# Minibinder design against a Ligilactobacillus phage terminase small subunit

The target was a P27 family phage terminase small subunit from Ligilactobacillus, or possibly one domain of it.

Target sequence: MAGRNMKLTRDPNARSEYKKNTERLDKFQKGMQELQKSPNKNFKGTKAAYIYKQLVTELREQGFVKQLDMHLVNVLAMQIDIYYQAYRDIVEHGIQDAIFKPITDPVTGEIIDEVFQGYKANPAVNTLNMATNQIKTISDKLGLTPTSRASMLANIKTDDDDEPSLGDLLNKGGAF

Starting minibinder: SAEEAEEVVELLMQAAGLMKEIVKNNQPKNEELRKKFKDAMDRFLDLAEAVDFESEEEIEEVLSAFDNLQSAFYELMSS

Predicted complex (target, then binder):
């Protein structure tokens, strides 16, 4: 399906177009496995695996996610993990670093001075932007409305309670 | 549908690009795991480039190759 823009329904009294869309989805999913509750075993013990389990709980309740989407859910979990790692890096190290060249004493080898060379951007800034874009795009592909996405992402827990929730950051237009 | 599968694979290719950039920036030192990641990346990209989106079997090969790539990434970055 070209994105999750089509409207779906289980209401027998709903519009014919919506019921036809749901029937097409159900027929396409016939024989597909349900979204697995456990992530890929090689994720085991990572924060991505923890995030995946939280996502699966919300997505299975909606009932529109199929096994092809399982790979997107794995990517979504990975991108959320990457997002938080990049965010923490930026908080700890800033968005750029001053670069200095050390001056050493030619006799002792001791550093005696430094010369300012300019700034280098923190790579985590680009990483954060790319992860944010992927999170938004994959959420749309999974058929999440903005409200459902915010609710689902607000339930994602991190190790640090002081960090803004991902739902809050995405609703405010991203990490920065 | 074939259009949906194509969009999914495009998103997987973008995620692969990000993994490659992260590995480049972090310079992990385990040579065996770096080779494993590179081999998994090459296989994924080869399959994704050649995939027939009307073929469920070829799409599943791409998806499986991506799962292997993702696993190799986390193994490398955890080392």
């Amino acid at each position: 399906m070209a994105g999750r823009n089509m409207k779906l329904t289980r209401d027998p009294n709903a519009r014919s177009e919506y019921k036809k869309n749901t029937e097409r989805l159900d027929k396409f999913q016939k024989g597909m496995q349900e979204l697995q509750k456990s992530p890929n075993k090689n994720f085991k013990g990572t924060k991505a695996a923890y995030i995946y389990k939280q996502l699966v709980t919300e997505l299975r309740e909606q009932g529109f996610v199929k096994q092809l989407d399982m790979h997107l859910v794995n990517v979504l979990a990975m991108q959320i993990d990457i997002y938080y790692q990049a965010y923490r890096d930026i908080v700890e190290h800033g968005i750029q670093d001053a670069i200095f060249k050390p001056i050493t004493d030619p006799v002792t080898g001791e550093i005696i001075d430094e010369v300012f060379q300019g700034y280098k951007a923190n790579p985590a800034v680009n990483t954060l932007n790319m992860a944010t874009n992927q999170i938004k795009t994959i959420s749309d592909k999974l058929g999440l409305t903005p409200t459902s996405r915010a609710s689902m992402l607000a339930n994602i827990k991190t190790d640090d309670d002081d960090e803004p929730s991902l739902g809050d950051l995405l609703n405010k237009g991203g990490a920065f | 549908s074939a259009e949906e599968a194509e969009e999914v694979v495009e998103l997987l290719m973008q995620a692969a690009g990000l993994m490659k950039e992260i590995v480049k920036n972090n310079q992990p030192k385990n040579e065996e795991l770096r080779k494993k990641f590179k081999d998994a990346m090459d296989r994924f990209l080869d399959l994704a480039e050649a995939v027939d989106f009307e073929s469920e079997e070829e799409i599943e090969e791409v998806l499986s190759a991506f799962d292997n790539l993702q696993s190799a990434f986390y193994e490398l970055m955890s080392s």

All structures and changes in binding described here were computed, and none was checked by experiment.

## Helix 1 and the target surface from Val75 to Lys141

The first design combined A15G and N26Q, and the predicted verdict was strongly destabilizing for binding. In helix 1 of the binder, Ala15 had lightly brushed the target's Val75, Met78, Gln79 and Gln134, while Asn26 had no lasting contact. The mutant could not be placed reliably on the target. Glycine removes a methyl group and tends to loosen a helix, which made A15G the likelier cause, although the two mutations were not separated.

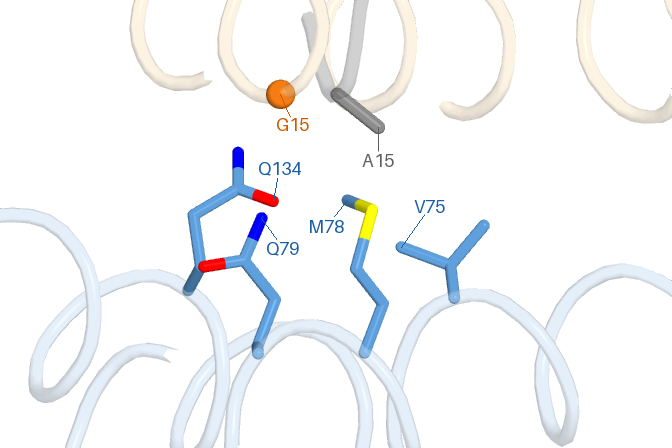
A15G beside target Val75, Met78, Gln79 and Gln134, with the old side chain in gray, the new one in orange and target residues in blue. Here and below, any dashes link polar atoms that lie close in one sampled model; the discussion ignores those that don't recur across predictions.

With L11I and Q70N, predicted affinity decreased relative to the running best, still the starting sequence. Binder Leu11 had rested against target Thr137 and Lys141. Isoleucine kept these contacts, reached Leu72 and Ile138, and formed a hydrogen bond from its backbone to Gln134. In helix 3, binder Gln70 had lain against target Phe43 and Met78 and hydrogen-bonded to the backbone of Asn74, but the shorter asparagine only grazed Met78. That lost reach may have outweighed anything gained at position 11.

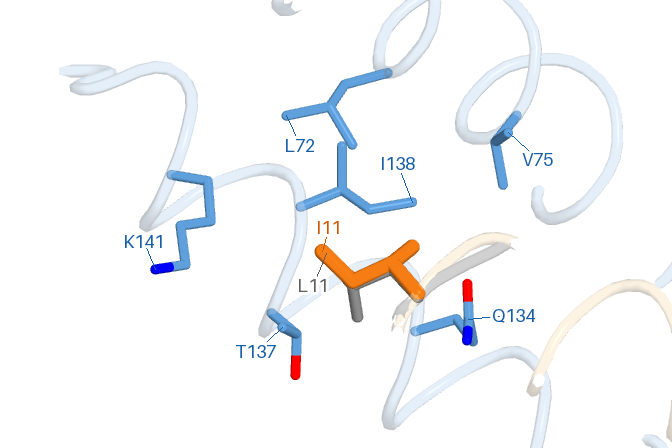
L11I with target Leu72, Val75, Gln134, Thr137, Ile138 and Lys141, the old binder overlaid on the new pose.

The model suggested that E7I would severely hinder recognition of the target. Binder Glu7 had lain alongside target Lys141 and formed a salt bridge with it. Isoleucine cannot pair with a positive charge, and no dependable binding pose emerged for the mutant. The charge pair probably helped anchor the start of helix 1.

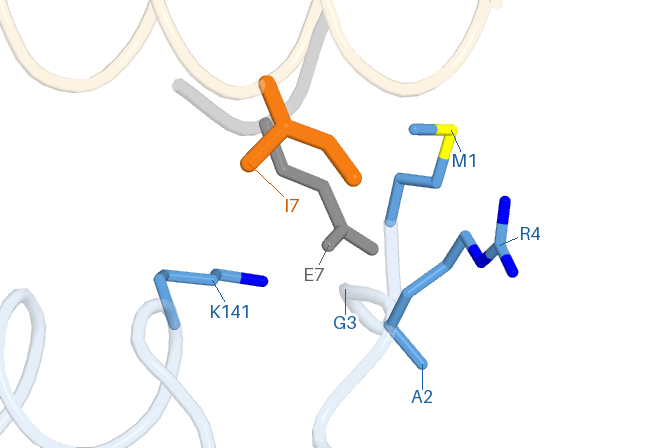
E7I near target Lys141 and the N-terminal residues Met1 to Arg4.

## Helix 3 along target His71, Met78 and Asp81

If L63N were made, binding would probably be badly compromised. Leu63, in the binder's helix 3, had packed against the ring of target His71, whereas the asparagine mutant gave no trustworthy complex. Asparagine is smaller, polar and less suited to a helix, so it may have covered the ring poorly or unsettled the helix itself.

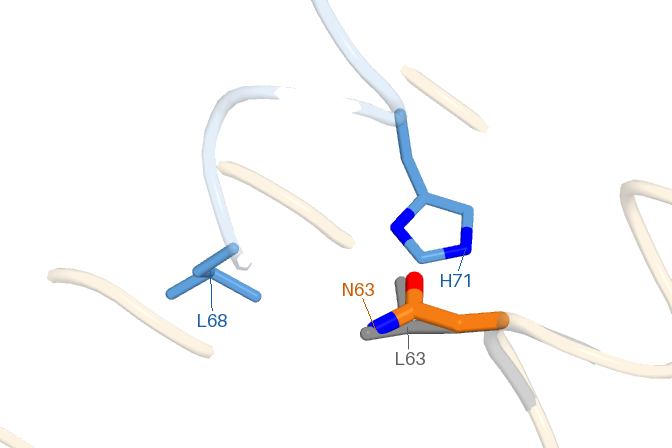
L63N beside target Leu68 and His71, the variant overlaid on the earlier design's pose.

The computed binding call for F73V was a loss. Binder Phe73 had made only glancing contact with target Met78, yet with valine the model could not settle on a pose. So faint a contact did not explain the result. The large ring may have supported the binder's own helical packing.

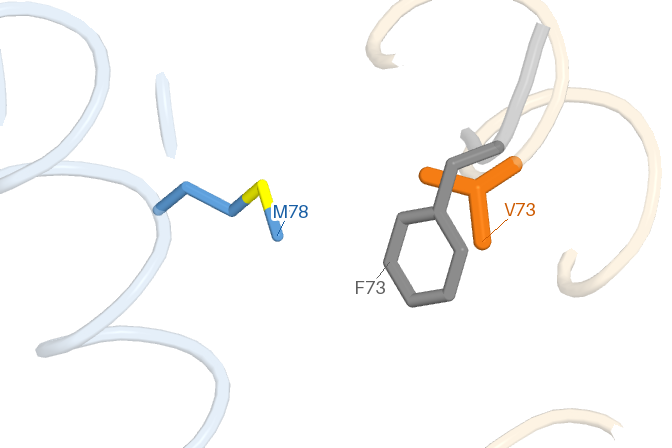
F73V next to target Met78.

For Y74D, the predicted verdict was heavily destabilizing. Binder Tyr74 had nestled among target Phe43, Thr46, Ala48 and Met78 while hydrogen-bonding to Asp81. The aspartate mutant had no reliable placement. It presumably left this largely nonpolar pocket unfilled and brought a negative charge toward the acidic Asp81.

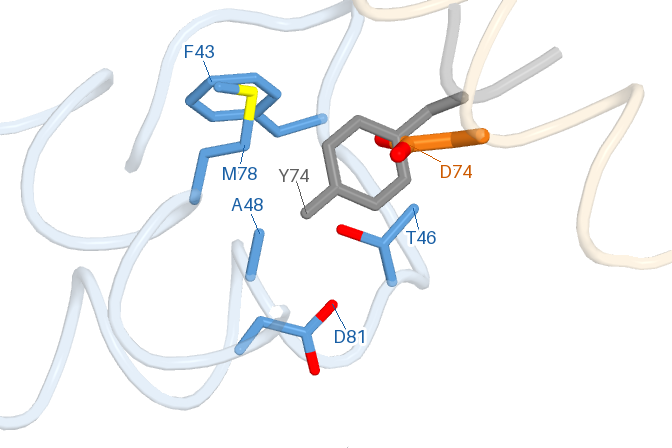
Y74D among target Phe43, Thr46, Ala48, Met78 and Asp81.

The design carrying E4P and Y74L had far lower predicted affinity than the running best. Binder Glu4 had no stable contact to lose, though proline could have disturbed the first turn of helix 1. Leucine kept position 74 hydrophobic but lacked the ring and hydroxyl with which tyrosine had engaged the pocket and target Asp81. Again the pose was uncertain. The result fitted a need for tyrosine, but the proline may have contributed.

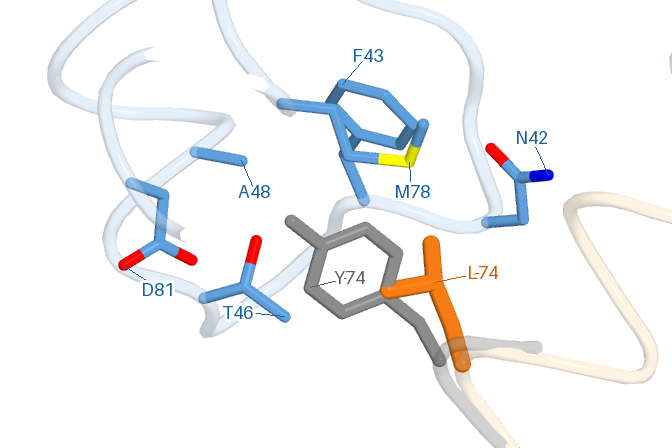
Y74L among target Asn42, Phe43, Thr46, Ala48, Met78 and Asp81.

Modelling suggested that E3S with L63I would have little effect on recognition. Binder position 3 stayed out of steady contact, and Ile63 lay against target His71 as leucine had. Elsewhere, binder Val8 lost touch with target Leu72, and binder Asp67 lost its hydrogen bond to His71. Set beside L63N, this implied that a medium-sized aliphatic side chain mattered more at position 63 than its exact branching. Neither mutation was kept.

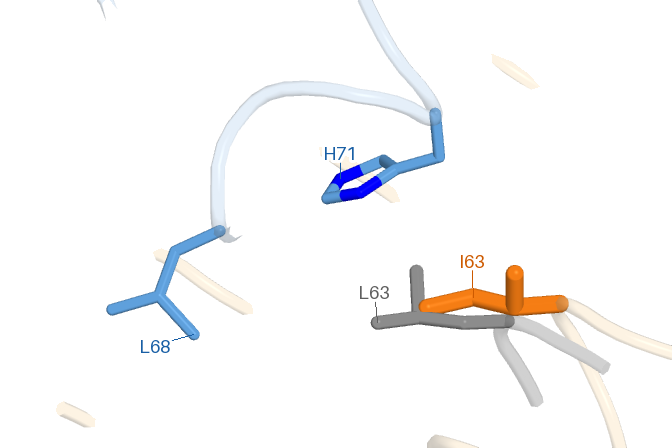
L63I beside target Leu68 and His71.

## Helix 1 facing target Ile82 and Pro123 to Gln134

Were E4V and I22K introduced together, binding would be expected to suffer greatly. Binder Glu4 had not engaged the target consistently, but Ile22 had packed against target Ile82 and Thr127. No convincing complex was found for the pair. Burying a charged lysine against that mostly nonpolar patch was a plausible cause, though a role for Val4 could not be excluded.

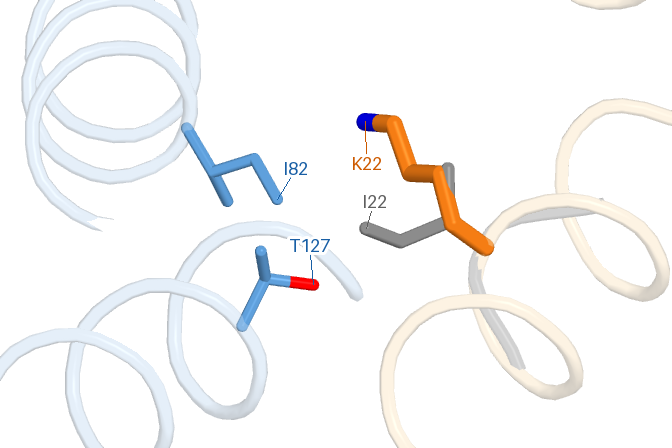
I22K against target Ile82 and Thr127, the variant overlaid on the earlier design's pose.

The predicted call for E21Y was a gain in binding. Binder Glu21 had offered a hydrogen bond to target Asn126. Tyrosine instead packed against Asn126 and Pro123 and hydrogen-bonded to the Pro123 backbone. Aromatic rings sit well against proline, so the benefit probably came from covering more surface while still making a polar contact. This design became the running best, and later designs inherited Tyr21.

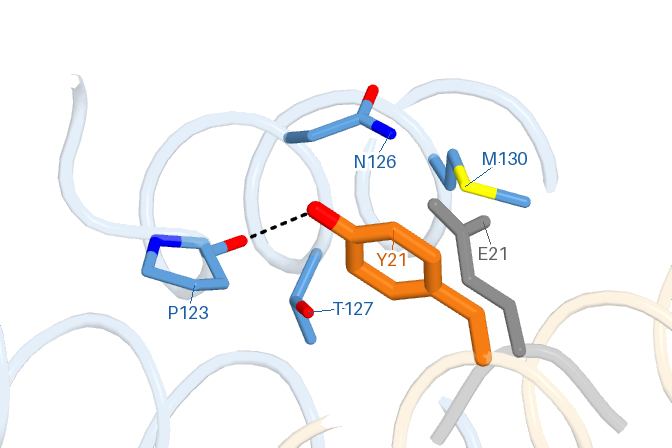
E21Y with target Pro123, Asn126, Thr127 and Met130.

L12A together with A15V was computed to be strongly destabilizing for binding. Binder Leu12 had only skimmed target Val75, and Ala15 had sat close to Val75, Met78, Gln79 and Gln134. The double mutant could not be positioned with confidence. A branched valine may have crowded the space at position 15. Together with the glycine design, this pointed toward alanine as a good fit, but both tests included a second mutation.

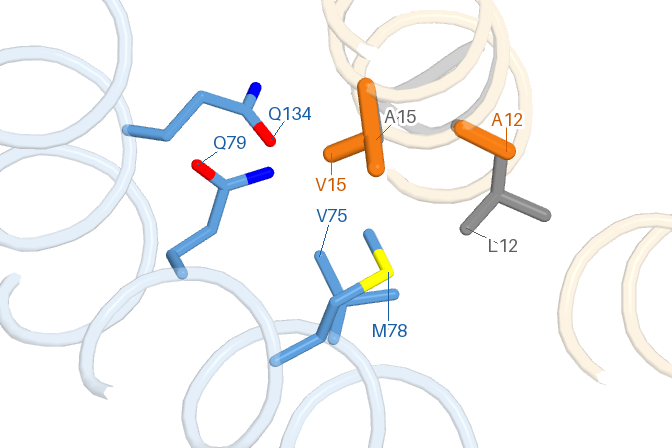
A15V and L12A near target Val75, Met78, Gln79 and Gln134, the variant overlaid on the earlier design's pose.

Q14I lowered predicted affinity relative to the running best. Binder Gln14 had hydrogen-bonded to target Gln134, and isoleucine merely leaned against the same residue. The target's amide appeared to be better served by a polar partner than by hydrocarbon packing.

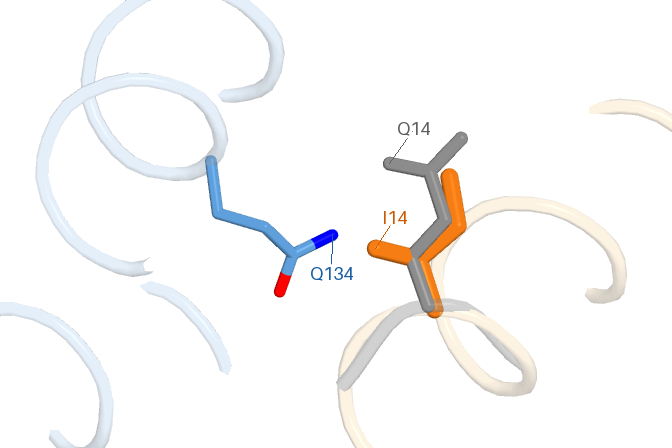
Q14I facing target Gln134.

## The two helices around target Met78 and Ile82

The model indicated that N25G with Q70M would greatly hinder recognition. In the running best, binder Asn25 had packed against target Pro123, a contact that glycine gave up. Binder Met70 lay against target Phe43, Asn74 and Met78 but could not reproduce glutamine's hydrogen bond to the Asn74 backbone. This design alone could not apportion the loss, though glycine may also have frayed the end of helix 1 near Tyr21.

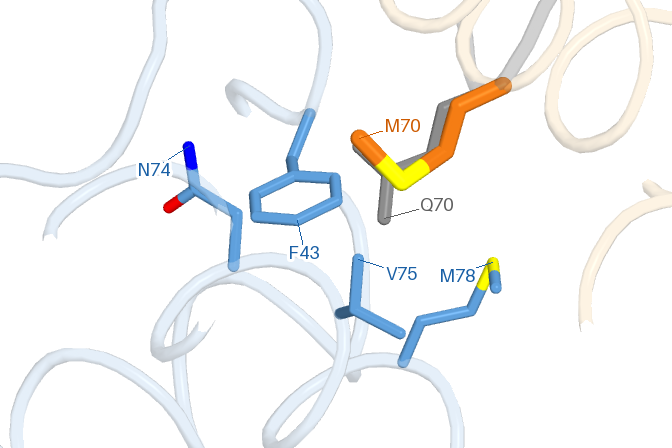
Q70M among target Phe43, Asn74, Val75 and Met78.

If L18Q were made, binding would probably be about unchanged. Binder Leu18 had packed among target Ile82, Thr127, Met130 and Ala131. Glutamine retained the packing on Ile82 and Met130 and formed hydrogen bonds to Gln79 and the Thr127 backbone. Those bonds seemed to offset the cost of placing an amide in a fairly hydrophobic site. The running best kept its leucine.

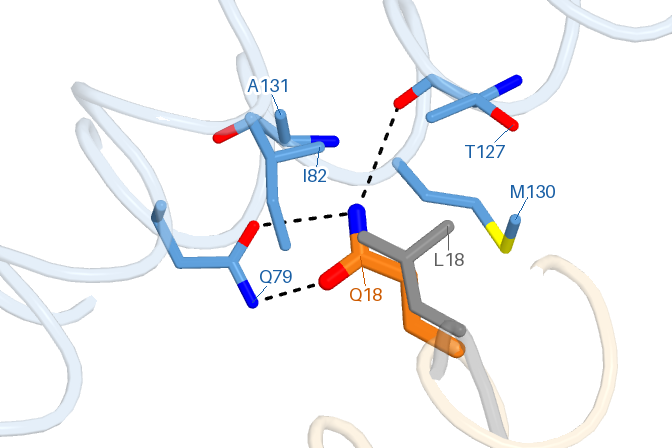
L18Q among target Gln79, Ile82, Thr127, Met130 and Ala131.

For L12S with Q70M, the computed call was a gain. Where binder Leu12 had scarcely reached target Val75, serine formed a hydrogen bond to His71. Binder Met70 kept the packing on target Phe43 and Met78, a nonpolar pair well suited to its flexible side chain, but lost the bond to Asn74. The binder's Val8 and Phe66 now also touched target His71, and its Asp67 exchanged a hydrogen bond to His71 for packing on Phe43.

Both mutations were carried forward in the new running best, and neither could be credited alone. Since Met70 was compatible with a gain here, N25G became the stronger suspect in the earlier pairing.

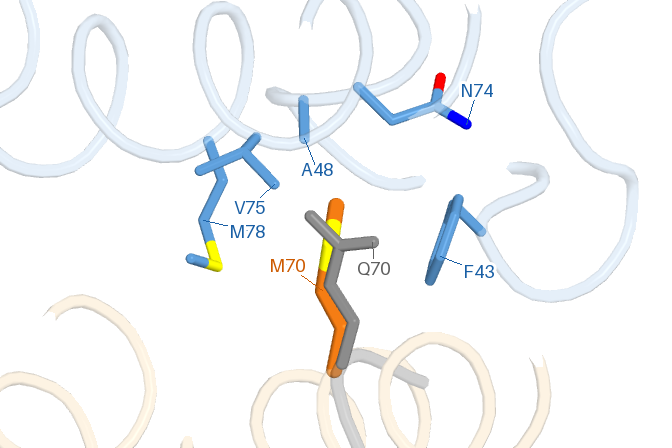
Q70M with target Phe43, Ala48, Asn74, Val75 and Met78.

The predicted verdict on L18F with L63F was severely destabilizing. The binder's Leu18 had occupied the site between target Ile82, Thr127, Met130 and Ala131, and its Leu63 had rested on target His71. With both enlarged, no credible pose was obtained. Each position had accepted a replacement of similar size, so the rigid rings may have been too bulky at one or both.

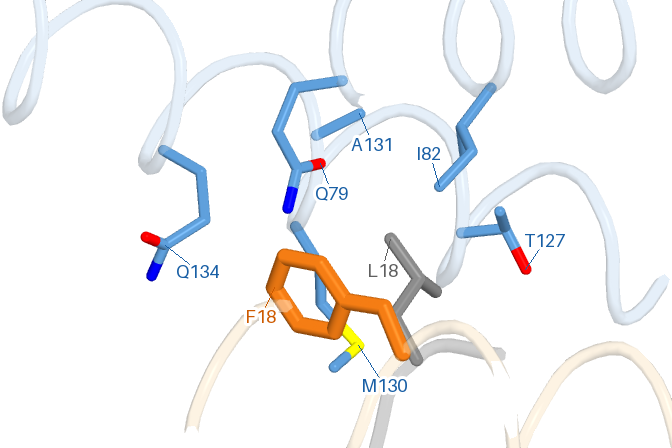
L18F among target Gln79, Ile82, Thr127, Met130, Ala131 and Gln134.

With M70P, predicted affinity fell below that of the running best. Proline still touched target Phe43 and Met78, as methionine had, but other contacts shifted. Binder Tyr21 traded its hydrogen bond to the target's Pro123 backbone for one to Asn126. Binder Asp67 left target Phe43 and gained a backbone hydrogen bond to Asn42, while binder Ser71 lost its bond to the Asn42 backbone. Proline interrupts helical hydrogen bonding, so it may have distorted helix 3 and changed how the binder sat.

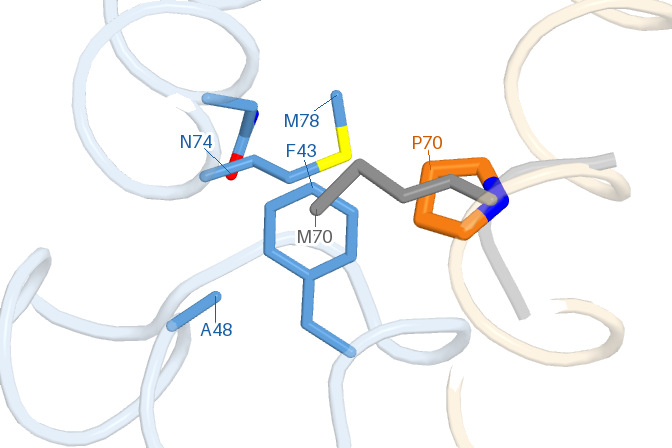
M70P with target Phe43, Ala48, Asn74 and Met78.

## The whole interface

The best design overall carried L12S, E21Y and Q70M. It was predicted to bind far better than the starting sequence, and its interface was modelled with confidence.

Final minibinder: SAEEAEEVVELSMQAAGLMKYIVKNNQPKNEELRKKFKDAMDRFLDLAEAVDFESEEEIEEVLSAFDNLMSAFYELMSS

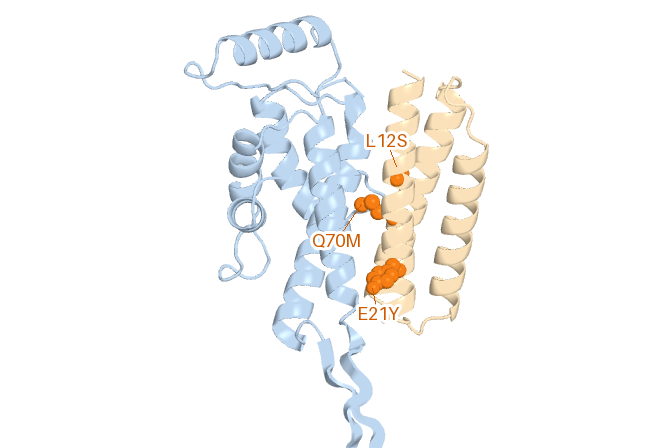
The final complex, with the target in pale blue, the binder in pale orange and side chains that differ from the start as orange spheres.

Along the binder's helix 1, the predictions favored an acidic residue at position 7 for target Lys141 and a hydrogen-bonding one at 14 for Gln134. Tyrosine at 21 covered target Pro123 and Asn126, with binder Asn25 alongside. Position 18 accepted leucine or glutamine against target Ile82 and Met130. Less certainly, because the evidence came from paired mutations, they favored alanine at 15, a hydrophobic side chain at 22 and serine at 12 for target His71.

Along helix 3, they favored leucine or isoleucine at 63 against target His71, and retention of phenylalanine at 73. Position 70 appeared to need a long, flexible side chain to span target Phe43 and Met78, with methionine preferred in combination with Ser12. Tyrosine at 74 filled the neighboring pocket and bonded to target Asp81.

The predictions argued against breaking the salt bridge, replacing a hydrogen-bonding partner of Gln134 with hydrocarbon, putting charges in the nonpolar sites, or placing proline in helix 3. They also cautioned, more tentatively, against glycine in helix 1 and extra bulk at binder positions 15, 18 and 63.